Client: The target is precorrin-8X methylmutase from Thermoplasma: MRIRYEIEFDSGSMRLSSPNHSAVINMGLNAVIAGDLEKIIFDAIYAEVLNQMGSDRREHDFKMIEKRSFSIIDSMLPRDIGYPMRHIVMKIVHSTADFAMVNLVRYSEGFFQSMVSRLRAGTTIIVDSEMVRSGIYAKPVLNKNKIACYLNDDETAEIAEQRGITRSAAGIMKGLLKNRNSAIVIGNSPTALDQAITMIEENGWYDVPVVGVPVGFVNAKSVKDRLMSSSIEHFTVYGHRGGSSVAASIVNGFGRFL

The starting nanobody, numbered sequentially, is: EVQLVESGGGVVQPGGSLRLSCAASGFSFEYFGMSWVRQAPGKGPEWVSSIAVTGDKTLYADSVKGRFTISRDNSKNTLYLQMNSLRPEDTALYYCARDNGVGAIRPGLSSIDHSSQGTLVTVSS

A model of the two together, with the target as the first chain:
């Protein structure tokens, strides 16, 4: 699909227009002053492409939207992000509509190979929350791999109380103890990520790859820094950003390699 | 209520073997590290061995290394200590203990939060 737009800027707003459609995208003055103009333009174009295609929700149109979104994202992504991780990063940007994520992703050199080998062989993907589980939809992932969330199990609550840890951390502890063949995907809880790192290190389970993208001001950055400093194969998002949609999009991004 | 009940103590000749067992109840056994501690007559408690939550990591006091083997069976909520090549200095009251450490097992008593009543092991000719 070829889309042509005129872009007009007026006092903190941008108008995208074409013969058939127009949209006004409001930009805060602070975003214009502090932001990368290329990022602002990308976000606006990407949101408008999705909006135009969102009125038709047939399966055909979903695949078409994703392919075109990836072409746009690829043209704007820094060249030093190479394949295969380039596809994973593009999946994050597509799913979040947030190009700023490109500058915040961090991953270990061996993460892609560790994760893809696990997913191809068939593994249990242990997630910290139901939001992460429900966000994982990629059929090639789901066909060979189990997604497990232990957050709401009655035993998890008992473990949390008995050990004096959060329910999220106890869910990850249960998951790792029940599933030696696993991959860890943390979208929400800094304490769950901290638990995973501790157990992997104490048991020497360096064959377990970790997606660690929890959110929050209190502990999220520090536990991600711990992950980045570890010998664990990992993917994370620097700082306070992350979340269940980011965690799920990373997993879904592996679908094309399975 | 946390309960730890040991068995398998007794009298044995030097060079002999004993296997201690510790039945655990009142807590989620498989989510805790476990330790053995001993106290010889007239002495303070001495850490003997620890086993991690998974059973994959074990640690031993130098005085028992190579002779004692700690193990656990989470399906039976039971901790074991296999004691081989026993010496008179191994004579002690042996306690099993719950270890609240998160993963790293460390020598000593600092992370122990509950212990049993003890079973006597006497090594004499």

Consultant: Every structure and binding effect discussed here is predicted by computation, not measured.

Client: What do the binder substitutions S28H and F32L do together?

Consultant: The variant ranks lower than the starting design, so neither is kept. Originally, S28 hydrogen-bonds to the target's Q162, and F32 rests against Q162 and R163. The variant cannot be placed reliably on the target, which leaves its contacts unknown, and neither substitution can be blamed alone.

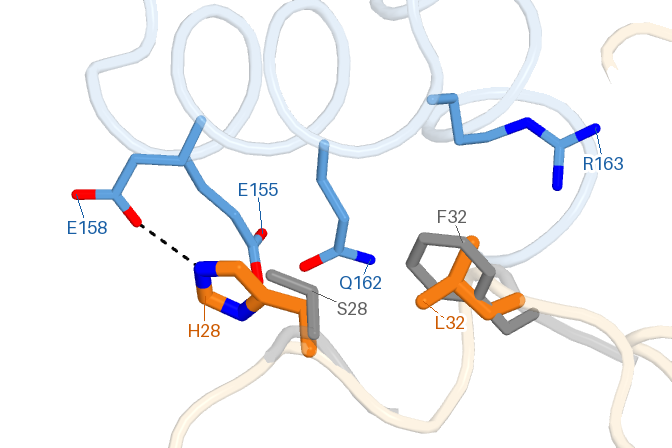
S28H and F32L near target E155, E158, Q162 and R163, with old side chains gray, new ones orange and target residues blue. The close-ups each come from a single predicted structure, whose polar contacts are dashed; the text follows the consensus of the predictions, so the two can differ.

Client: What about V53L, T54L and A104K?

Consultant: Predicted affinity increases greatly, making this the best design so far. L53 touches target L177, as the valine does. Position 54 gives up a hydrogen bond to target N203 and now lies against L177 as well as W205. K104, like the alanine, meets target E202 through packing and a backbone hydrogen bond.

Elsewhere, binder R106 gains a salt bridge to E202 and binder V102 a backbone hydrogen bond to N203, while binder G101 loses its bond to target R163. Leucines plausibly suit the hydrophobic L177 and W205 patch, but the three substitutions share the credit.

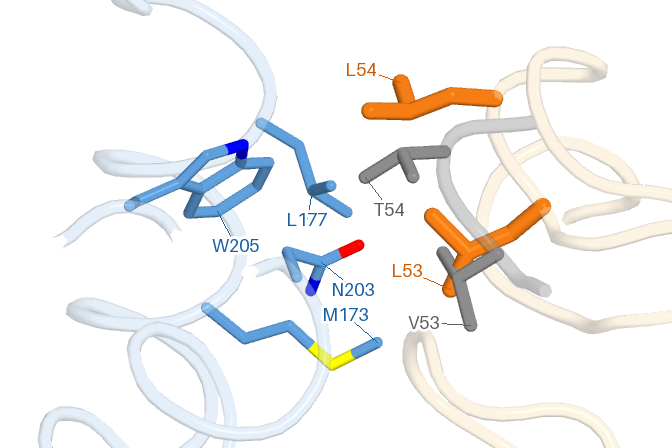
V53L and T54L beside target M173, L177, N203 and W205.

Client: How does G101S fare on that background?

Consultant: It ranks higher and is carried forward. Glycine and serine both merely graze target R163, so the contacts do not explain the gain.

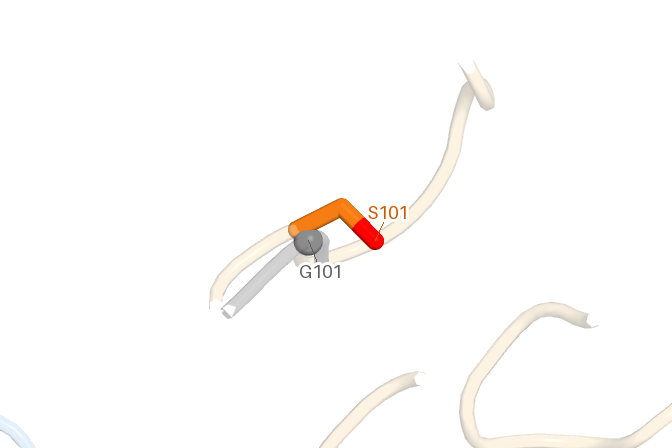
G101S, with no target residue near enough to be drawn.

Client: And V102W with K104N?

Consultant: That variant scores far below the best design so far. V102 sits against target M199 and E202, whereas tryptophan leaves M199 and spreads across R163, I165, M173, Q195, T198 and E202. N104 keeps a backbone bond to E202 but has no positive charge. Wider contact need not mean a better fit: the ring may be too bulky, the lost charge may matter, or both.

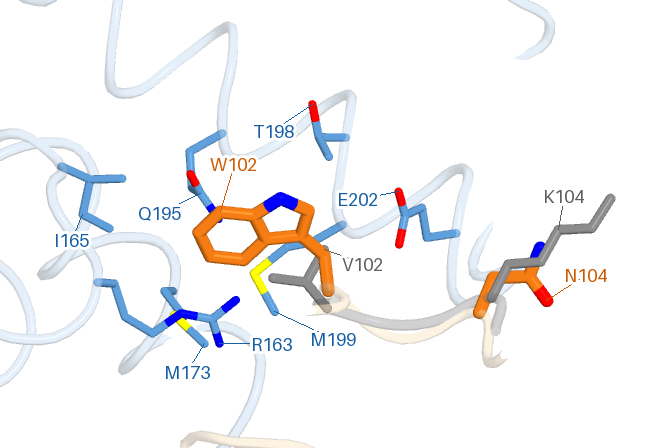
V102W and K104N among target R163, I165, M173, Q195, T198, M199 and E202.

Client: What happens with L53K and R106Y?

Consultant: Predicted affinity decreases sharply, and the pair is dropped. No dependable pose emerges, so any explanation rests on the old contacts. Lysine would put a charge where L53 meets the target's hydrophobic L177, and tyrosine cannot reproduce the salt bridge from R106 to target E202.

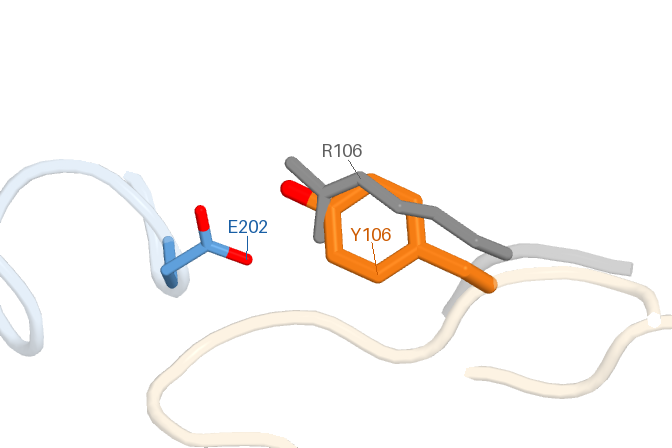
R106Y near target E202, with the variant laid onto the earlier design's pose.

Client: How about L53R with K57H?

Consultant: This ranks far lower, and the model settles on no clear binding arrangement. In the best design so far, K57 only brushes target E202 and N203, while L53 leans on L177. A charge at 53 is a reasonable suspect in both this variant and the previous one, though neither isolates it.

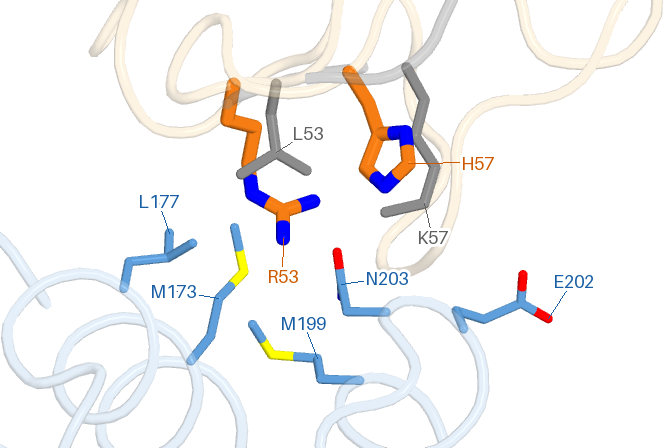
L53R and K57H with target M173, L177, M199, E202 and N203.

Client: What comes of S28L and K104R?

Consultant: The variant scores above the best design so far and replaces it. L28 loses serine's side-chain hydrogen bond to target Q162, keeps the backbone one, and settles against E158, I159 and Q162 along a helix. R104 retains the backbone-to-backbone bond with target E202 and adds a salt bridge to it. Either the added packing or the charge pairing could account for the gain.

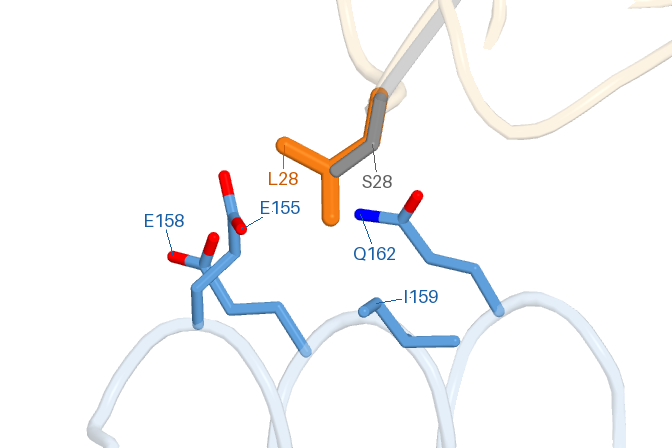
S28L alongside target E155, E158, I159 and Q162.

Client: What does V102D do from there?

Consultant: Predicted affinity decreases greatly. Valine's packing against target M199 and E202 disappears, as does its backbone bond to N203, and the aspartate ends up near target D194, where the like charges probably repel. Binder R104 also loses its backbone bond to E202, and R106 its salt bridge. New contacts elsewhere, such as binder L53 with target M173, apparently do not compensate.

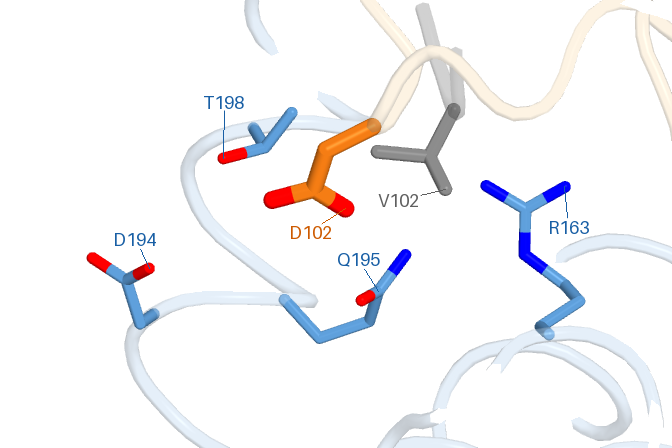
V102D near target R163, D194, Q195 and T198, with the old binder laid onto the new pose.

Client: And Y31P?

Consultant: It ranks far lower. Y31 lies against target E155, I159, M173, K174 and L177 and hydrogen-bonds to E155. Proline preserves only the backbone bond to target R163. Packing of binder L28 on Q162 and of binder L54 on L177 goes too, suggesting that the tyrosine helps seat its neighbors.

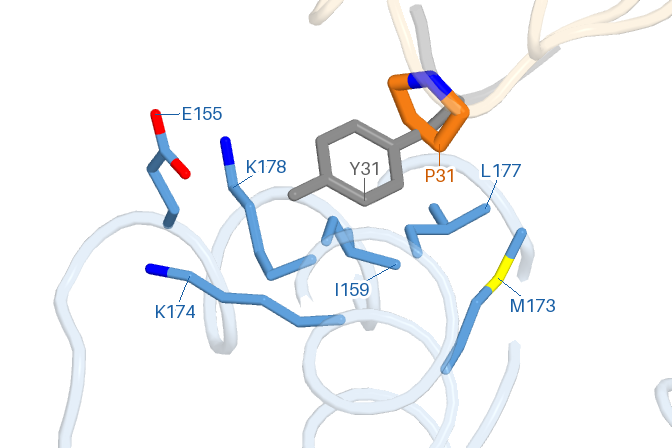
Y31P amid target E155, I159, M173, K174, L177 and K178.

Client: How does V102T compare?

Consultant: It scores far below the best design so far. Threonine holds the backbone bond to target N203 but loses the packing against M199 and E202, and binder R104 loses its salt bridge. Since threonine is about the size of valine, the likely cost is a polar hydroxyl where this site prefers a methyl group.

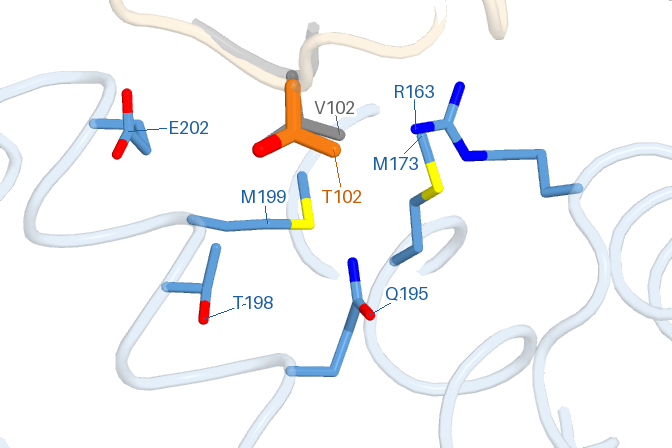
V102T with target R163, M173, Q195, T198, M199 and E202.

Client: What is the effect of Y31R?

Consultant: Predicted affinity decreases steeply, so Y31 stays. The variant has no trustworthy pose to inspect. Flexible, charged arginine is presumably a poor replacement for a ring that covers target I159, M173 and L177, especially with the positive K174 nearby.

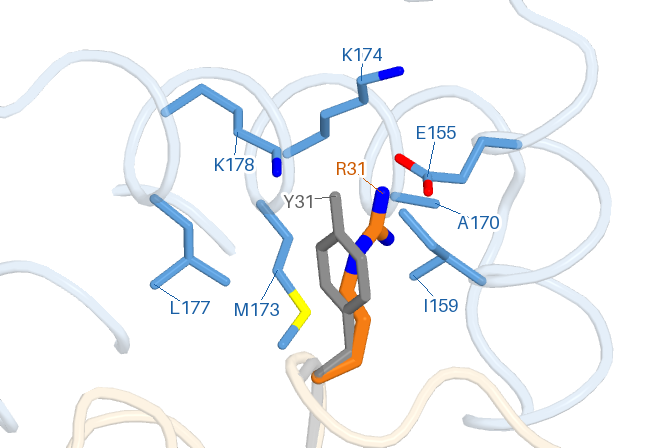
Y31R laid onto the earlier design's pose, near target E155, I159, A170, M173, K174, L177 and K178.

Client: What about S101D?

Consultant: The variant ranks far lower, and serine is retained. Both residues make only glancing contact with target R163, so the contacts leave this large drop unexplained.

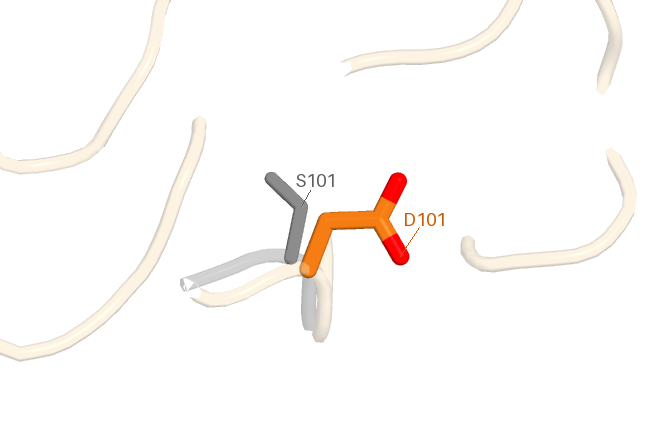
S101D, with no target residue within drawing distance.

Client: How does R104Y do?

Consultant: It scores below the best design so far. Tyrosine keeps the backbone bond and packing with target E202 but cannot form arginine's salt bridge, and the bridge from binder R106 also disappears. This suggests that E202 favors positively charged partners.

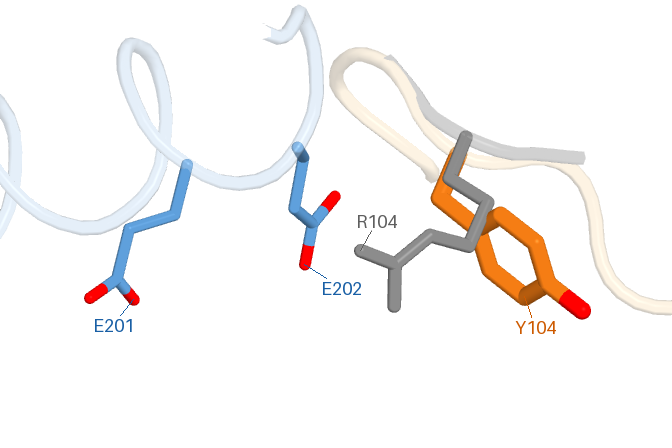
R104Y next to target E201 and E202.

Client: And G26Y together with R104H?

Consultant: Predicted affinity decreases, and neither is adopted. G26 scarcely reaches target Q162, and Y26 finds no consistent contact. H104 maintains packing and backbone bonding with target E202 but lacks the salt bridge, while binder K57 gains a hydrogen bond to the backbone of target N203. Histidine is mostly neutral, so lost charge would fit the R104Y result, although Y26 may contribute.

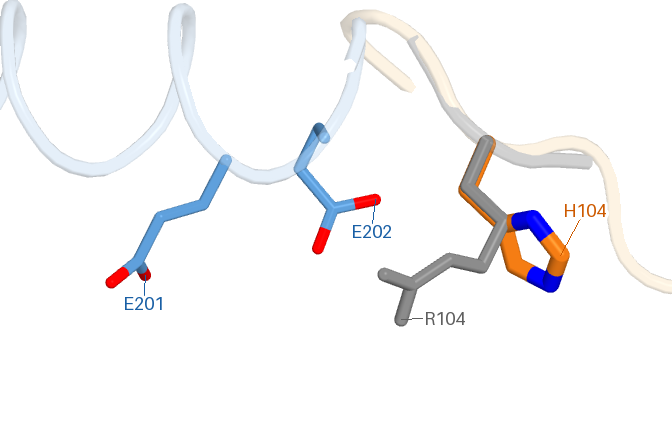
R104H next to target E201 and E202.

Client: Which design is best overall?

Consultant: The one carrying S28L, V53L, T54L, G101S and A104R relative to the start. It ranks far higher than the starting design, and its interface is predicted with confidence: EVQLVESGGGVVQPGGSLRLSCAASGFLFEYFGMSWVRQAPGKGPEWVSSIALLGDKTLYADSVKGRFTISRDNSKNTLYLQMNSLRPEDTALYYCARDNSVGRIRPGLSSIDHSSQGTLVTVSS

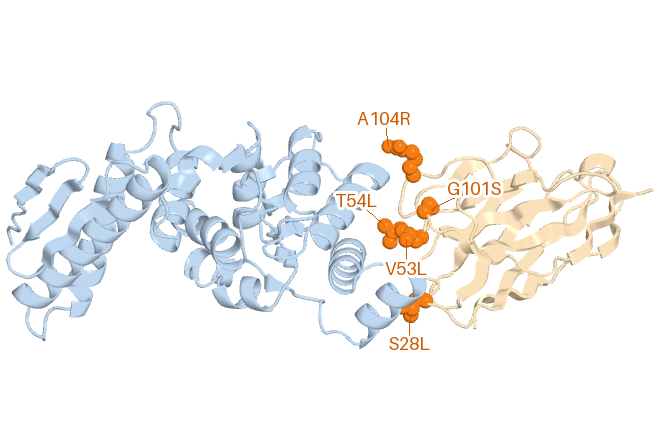
The final complex, with the target pale blue, the binder pale orange and side chains that differ from the start as orange spheres.

Client: What does this target want from a binder?

Consultant: The predictions favor hydrophobic packing against its helices, combined with positive charge at its E202. The clearest preferences in the binder are tyrosine at 31, spanning target I159, M173 and L177; compact, nonpolar valine at 102, against M199; and arginine at 104, which joins R106 in pairing with E202. Serine is favored at 101 for reasons the contacts do not show. Leucine at 28 and phenylalanine at 32 near target Q162, leucines at 53 and 54 on the L177 and W205 patch, and R106 itself also appear to suit the site, though these positions change only in combined substitutions.

The predictions argue against proline or arginine at 31, aspartate at 101, polar or acidic side chains at 102, and giving up the charge at 104. Less certainly, they also disfavor a bulky ring at 102 and positive charge at 53.